# Fitting a minibinder to a lipid kinase

How does a small, soluble protein cover a surface that is oily in one place and polar right beside it? Hydrocarbon gains from being buried, while a polar group that gives up its water needs a new partner. We meet this problem on a diacylglycerol kinase family lipid kinase from Cytophagales, where aromatic and aliphatic helix faces adjoin loops rich in polar groups.

Here is the target: MKALHTVSSKKRVLFIVNPRSGTRSKTGIQELIRANVPAEYFDYQIEFTKAGGHAIELSAKAAAEGIEYVVAVGGDGTMNEVAQSLLYTSSTLGIIPMGSGNGLARDLNIPLAAMSALRLLVEGKKICIDSCTLNDRPFFCTAGVGFDAHIGQCFSMQKKRGFQTYVQTTLWEYANYQPETYRLQIDGKWIEKKAFLISFANAAQYGNNAYIAPKASMQDGLIDVCLLRPFPAVQAINMGVKLFNRTIDGSAYMHIWRAPSVRVERKAPAPVHIDGEPCLMEETLTVKVRPNSLNVLVP

And here is our starting binder, 84 residues long: MSKEDDEFFDEFFKDNKNFIGVFAFLLVAYLQMSKEERKKYLEDNKKYFNEEVKKVLSILIDADYDFFEEVTFDENGITIKPKK

This is the structural model for those sequences.
Amino acid sequence: MKALHTVSSKKRVLFIVNPRSGTRSKTGIQELIRANVPAEYFDYQIEFTKAGGHAIELSAKAAAEGIEYVVAVGGDGTMNEVAQSLLYTSSTLGIIPMGSGNGLARDLNIPLAAMSALRLLVEGKKICIDSCTLNDRPFFCTAGVGFDAHIGQCFSMQKKRGFQTYVQTTLWEYANYQPETYRLQIDGKWIEKKAFLISFANAAQYGNNAYIAPKASMQDGLIDVCLLRPFPAVQAINMGVKLFNRTIDGSAYMHIWRAPSVRVERKAPAPVHIDGEPCLMEETLTVKVRPNSLNVLVP
Amino acid sequence: MSKEDDEFFDEFFKDNKNFIGVFAFLLVAYLQMSKEERKKYLEDNKKYFNEEVKKVLSILIDADYDFFEEVTFDENGITIKPKK
């Protein structure tokens, strides 16, 4: 005979909401959650982030209190901050995508409609996925060096401007970018190659259905080291198509290794990106997989 | 280009900084096309794009983006001409 269900048998949920993500007001988000999360089965709280880093703190407190579901509501930056505090805990990451790229959500097949994503609290299943680090910084989708990190830094430094400025900046930086030579240690062997960019992919995509590593898995204990060597600019349309139609790994300009770790050496400190966020790092980079480190709620 | 289009693009690029770098491959080639070529390209390939990317490319169909006088497209790709 099952014990009588009391209020104490409800599952605890914390929603961590970036109020600047998407188009919904705070009240609109609260109403959405109330309408779609059965109070009979869930005891939930809603917290709105106030600044970068605040989601890390809220998530860490929730994990320390043993909250079963910590649900990130926002874009990929919010997902990264919430998820990193849940590594190796019993708490499960939930995802309500409200950003534009939504790389993690897309790769996990999370519904992009917020109502459908909320229903996963009832209808979803828990899986355990790998996380990664770049020099001890956690990432869940991709990290990178080379052009994508460079251009990301350029845009982080731009003032608010119309699309014309972004296009002009992109064309100028693309035309003037000098690909670097990198030394990579993979499976104990050193490789030296010139690269336009190197992407370290836990997930198959950057977001927006741009697939840098079409065969990447978040559950195989491996990271895809995707080295795109310099290519003639006349090939740009072909590369762009392959990025979106999931065939970039078939390009003669793409080299992919799969490994549990990689060491990367370059001549000087330079930009990297970590789940889309640019930062400056030293010349030596270590990428590692942390297998089975994050519980996630998926369809 | 409308104010609404600029606001969309500002938010899109701000939230997708590293993606725009890899998207540059497509942007570089697309902006070299004529308006008619852009329309055909988008129609032929729209199944591969999410809604945000389709919106970006749709708005750019009519764009008249002259390059810097130092930067041109030719048979060898992007070329930087010396300043006089």

Every structure and outcome we discuss is a model prediction, and experiments might show something different. Mutations are always in the binder, and each variant is compared with the best so far, the working design.

## 1. p.Phe25Lys

With p.Phe25Lys in place, predicted binding is weaker than for the starting design. Phe25, in binder helix 2, nestles among target Tyr174, Phe196, Leu228, Phe231, Ala236 and Met239. Lysine hydrogen-bonds to Tyr174 and the Phe231 backbone but loses the aliphatic partners. Those bonds probably cannot repay the cost of burying a charge.

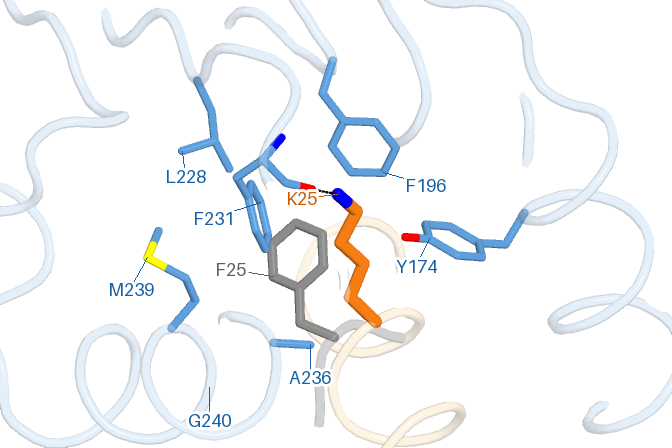
Here is p.Phe25Lys, old side chain gray and new orange, with target residues including Tyr174, Phe196 and Phe231 in blue. Here and below, any dashes link polar atoms that lie close in one sampled model; a bond that most other predictions lack is treated as absent in the text.

## 2. p.Asn18Gly, p.Asn50Glu and p.Leu60Asn

Now we take p.Asn18Gly, p.Asn50Glu and p.Leu60Asn together, and the prediction is greatly reduced binding. Beforehand, binder Asn18 meets target His273 and Gly276, Asn50 hydrogen-bonds to target Asn208, and Leu60 rests against target Phe163. The variant cannot be placed reliably on the target, so we can neither read new contacts nor single out a culprit.

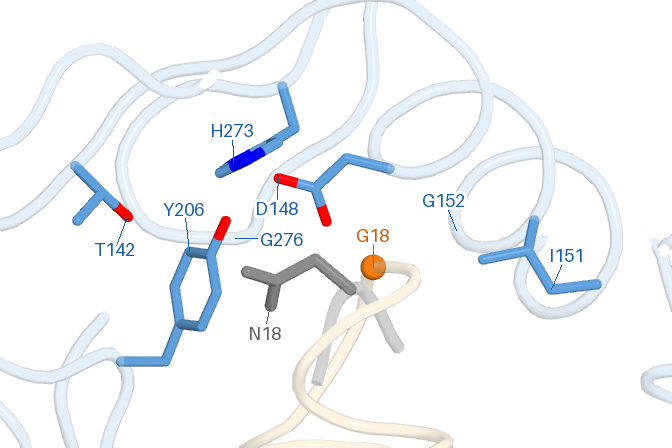
This view shows p.Asn18Gly with target Tyr206, His273 and Gly276.

## 3. p.Phe19Met, p.Phe25Ala and p.Leu60Ala

The combination of p.Phe19Met, p.Phe25Ala and p.Leu60Ala is beneficial for modelled binding. In helix 2, Met19 keeps target Asn208, Ala210 and Phe244 and adds Tyr206, while Ala25 retains only target Tyr174 and Phe231. In helix 4, Ala60 still touches target Phe163. Flexible methionine may fit better, but we cannot apportion credit. All three enter the working design.

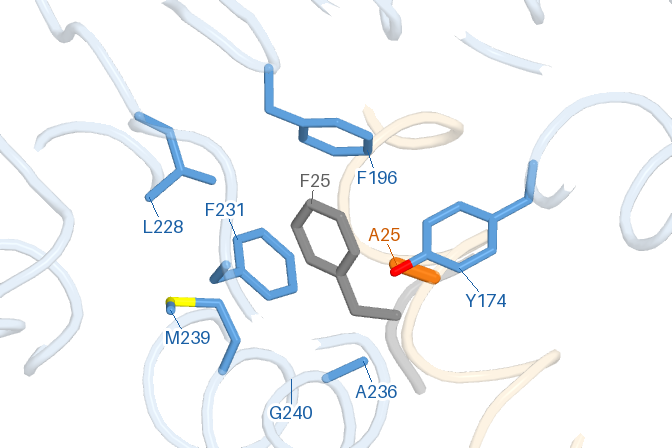
We see p.Phe25Ala among target Tyr174, Phe196, Leu228 and Phe231.

## 4. p.Asn50Ser

The short version for p.Asn50Ser: no change in binding is expected. Either side chain at this loop position hydrogen-bonds to target Asn208, so serine apparently does the same job. We keep asparagine.

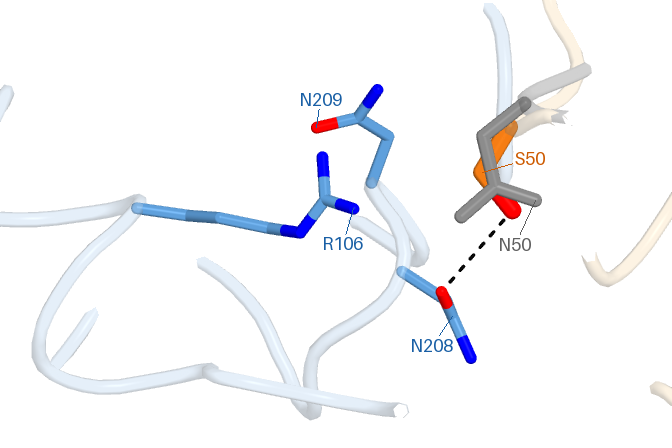
Target Arg106, Asn208 and Asn209 appear with p.Asn50Ser.

## 5. p.Ile20Leu

What p.Ile20Leu does, basically, is leave predicted binding as it was. Isoleucine, in helix 2, lies against target Ile151 and Phe155, and leucine keeps only Phe155. Binder Lys17 meanwhile reaches target Gly152 and Pro278, which may compensate. The working design stands.

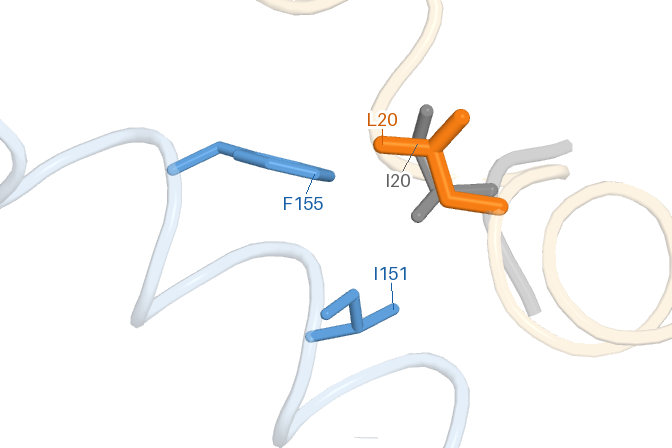
Here p.Ile20Leu is drawn with target Ile151 and Phe155.

## 6. p.Gln32Leu

With p.Gln32Leu, affinity is predicted to stay put. Glutamine, at the end of helix 2, only grazes target Leu171, and leucine finds no lasting partner. Added hydrocarbon presumably earns little with nothing to cover, and glutamine stays.

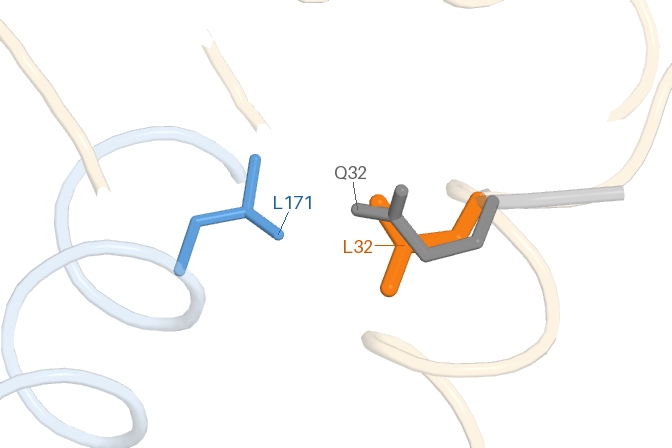
This is p.Gln32Leu with target Leu171.

## 7. p.Val28Lys, p.Glu52Lys and p.Phe67Tyr

With p.Val28Lys, p.Glu52Lys and p.Phe67Tyr in place, computed binding is weaker than for the working design. Position 28 loses target Thr170 and brings a charge against Leu171 and Tyr174. Position 52 trades target Ser100 for a glancing contact with Asn208. Loop residue 67, formerly seated on target Val167 and Gln168, now just brushes Gln164 and Gln168. Any of these could contribute.

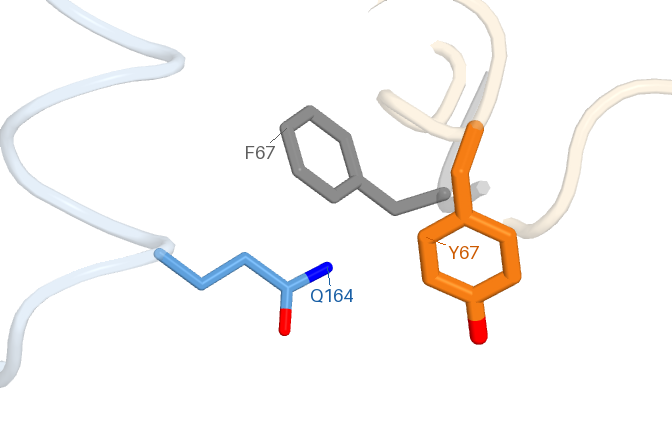
We see p.Phe67Tyr and target Gln164, with the old binder overlaid on the new pose.

## 8. p.Val71Leu

Next comes p.Val71Leu, and the predicted call is reduced binding. Neither side chain, on the binder's first strand, holds a steady target contact in this comparison, so its contacts do not explain the loss.

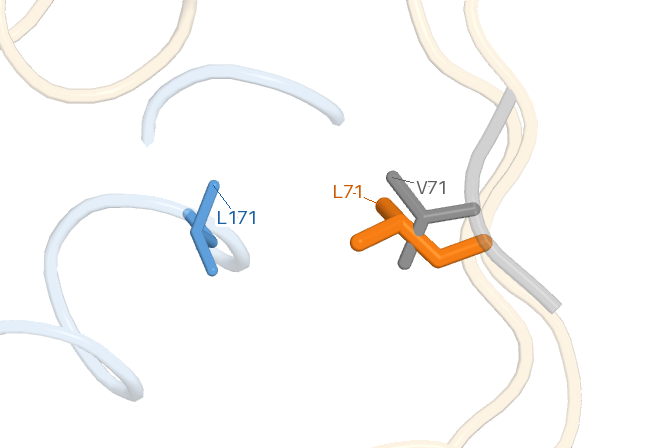
Target Leu171 is shown with p.Val71Leu.

## 9. p.Ile20Arg

For predicted binding, p.Ile20Arg is beneficial. Isoleucine's packing against target Ile151 and Phe155 gives way to light contacts with those residues, Gly152 and Gly276. That hardly explains a gain. Since leucine made no difference, perhaps this spot suits a long chain with a polar tip. Arg20 joins the working design.

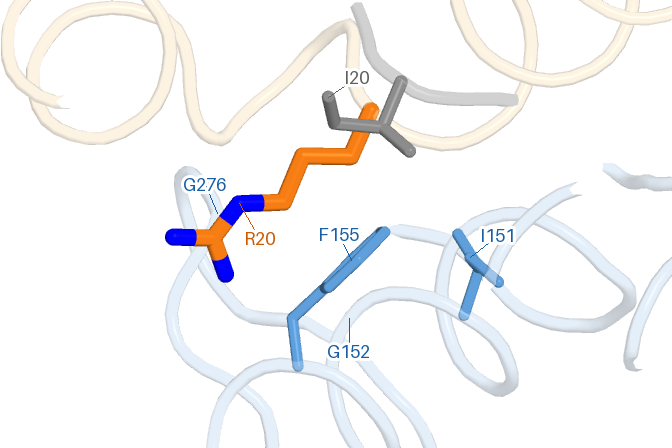
Here is p.Ile20Arg with target Ile151, Gly152, Phe155 and Gly276.

## 10. p.Gly21Val

In short, p.Gly21Val is expected to leave binding unchanged. Glycine, in helix 2, skims target Phe147, Asp148 and Ile151, whereas valine sits against Phe147, Asp148 and Tyr206. Losses elsewhere, including binder Asn18's contact with target Asp275, may offset that packing. Glycine stays.

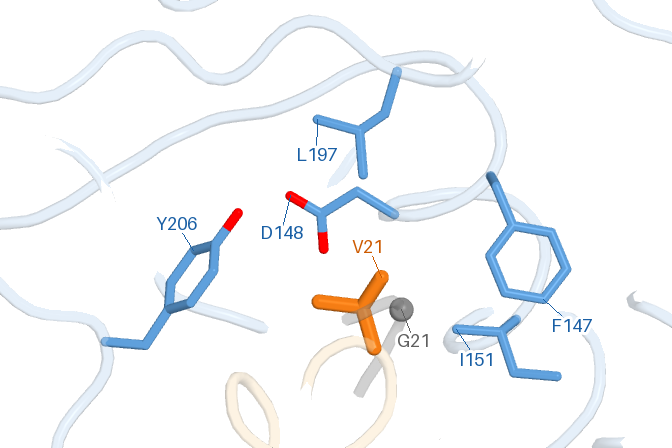
This view places p.Gly21Val beside target Phe147, Asp148 and Tyr206.

## 11. p.Gly21His

What p.Gly21His does is leave modelled binding about where it was. Histidine reaches the same partners as valine and adds a hydrogen bond to target Tyr206. There seems to be room here, but little reward for filling it, and we again keep glycine.

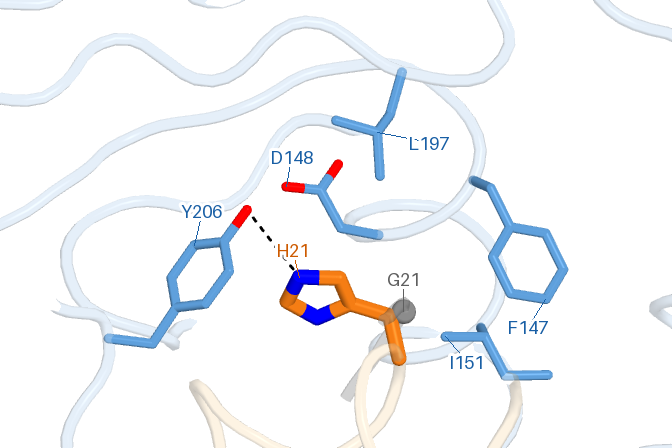
Target Phe147, Asp148 and Tyr206 accompany p.Gly21His.

## 12. p.Leu27Arg

Given p.Leu27Arg, affinity is expected to decrease. Leucine, in helix 2, covers target Val167 and Thr170. Arginine hydrogen-bonds to Thr170 but lets go of Val167, suggesting that this patch prefers nonpolar cover to a charged group.

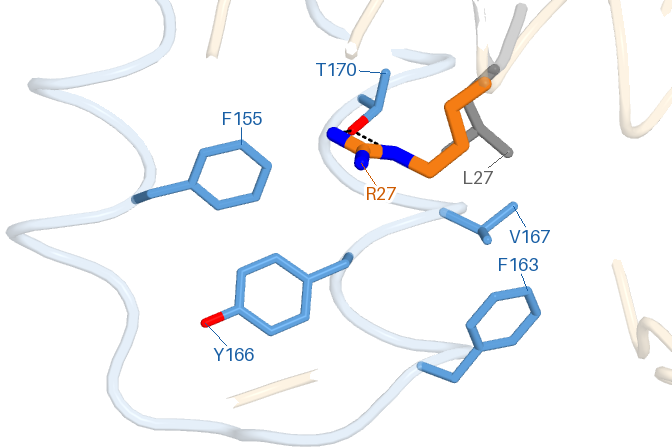
We see p.Leu27Arg with target Phe163, Val167 and Thr170.

## 13. p.Ala25Phe

With p.Ala25Phe in place, predicted binding is stronger than for the working design. Alanine scarcely reaches target Tyr174, Phe196 and Ala236. The restored ring engages target Tyr174, Phe196, Leu197, Leu228, Phe231 and Leu243, plausibly filling a hydrophobic pocket. This suggests that variant 3 improved despite its alanine here. We carry Phe25 forward.

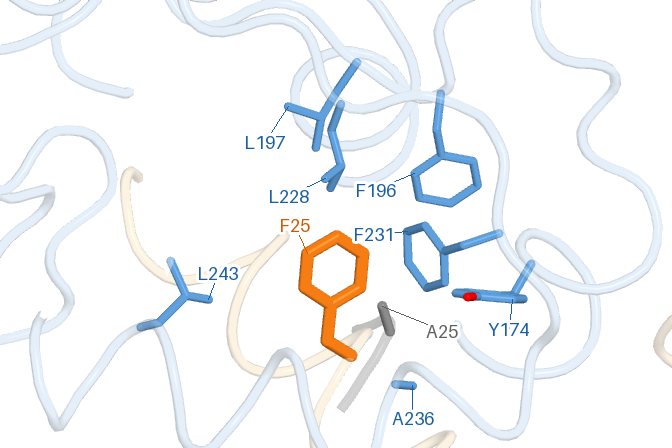
Here p.Ala25Phe appears among target Tyr174, Phe196, Leu197, Leu228, Phe231 and Leu243.

## 14. p.Asn18Pro

We turn to p.Asn18Pro, where the prediction is reduced binding. Asparagine, early in helix 2, hydrogen-bonds to target Thr142 and the Gly276 backbone. Proline touches target Tyr206 and Gly276 but cannot donate a hydrogen bond, which probably accounts for the cost.

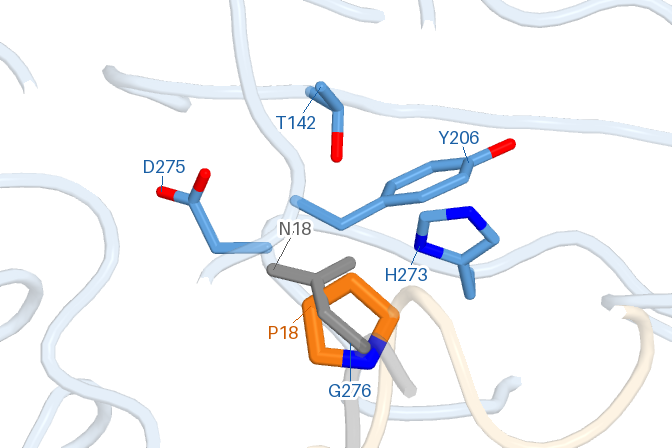
This is p.Asn18Pro with target Thr142, Tyr206 and Gly276.

## 15. p.Phe9Gln, p.Ala24Thr and p.Tyr48Met

Together, p.Phe9Gln, p.Ala24Thr and p.Tyr48Met are detrimental to computed binding. Position 9, in helix 1, keeps target Phe163 and Tyr166. Position 24 adds target Thr170 and Tyr174 to Phe147, and position 48, in helix 3, adds target Val241 to Phe244 and Asn245. Yet aromatic rings are gone, and binder Arg20 loses its hydrogen bond to the target's Gly152 backbone. Either might outweigh the added contacts, and we cannot separate the mutations.

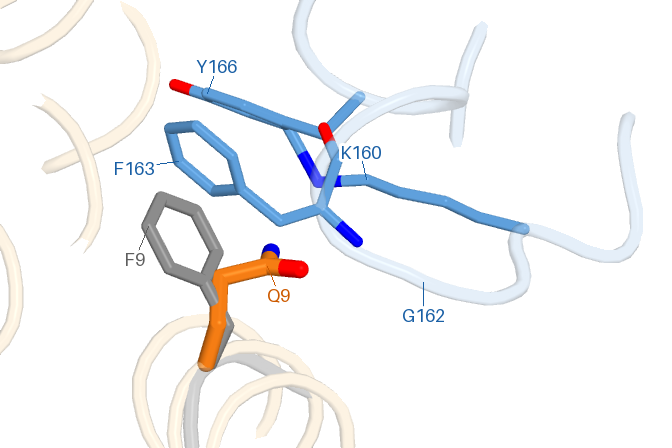
Target Phe163 and Tyr166 are drawn with p.Phe9Gln.

## What this target wants

Our best design is variant 13, predicted to bind far better than the start. Its net mutations are p.Phe19Met, p.Ile20Arg and p.Leu60Ala.

Here is its sequence: MSKEDDEFFDEFFKDNKNMRGVFAFLLVAYLQMSKEERKKYLEDNKKYFNEEVKKVLSIAIDADYDFFEEVTFDENGITIKPKK

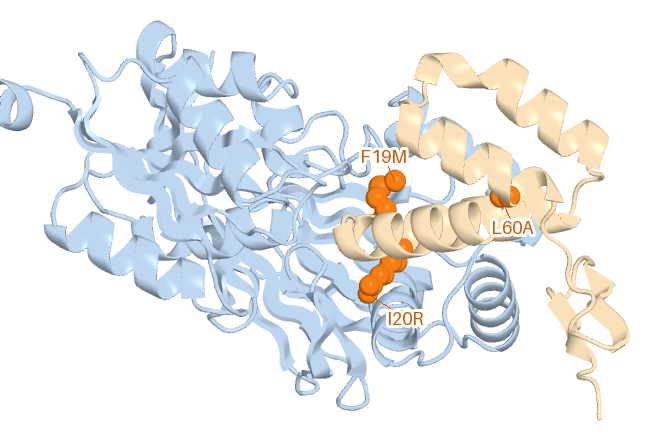
The whole complex shows the target in pale blue, the binder in pale orange and the side chains that differ from the start as orange spheres.

The predictions favor an interface carried by binder helix 2. Along its hydrophobic stretch, they favor phenylalanine at 25, in the pocket around target Phe196 and Phe231, and leucine at 27. Near its beginning, they favor polar groups: asparagine at 18 and arginine at 20, which in the final model hydrogen-bonds to target Ser156 and the Gly152 backbone. Methionine at 19 and alanine at 60 are supported only jointly. Positions 21, 32 and 50 tolerate the single mutations tried, without benefit.

The same predictions argue against positive charge at 25 or 27, shrinking 25 to alanine, proline at 18 and leucine at 71. They favor matching each side chain to the chemistry it faces over simply adding contacts.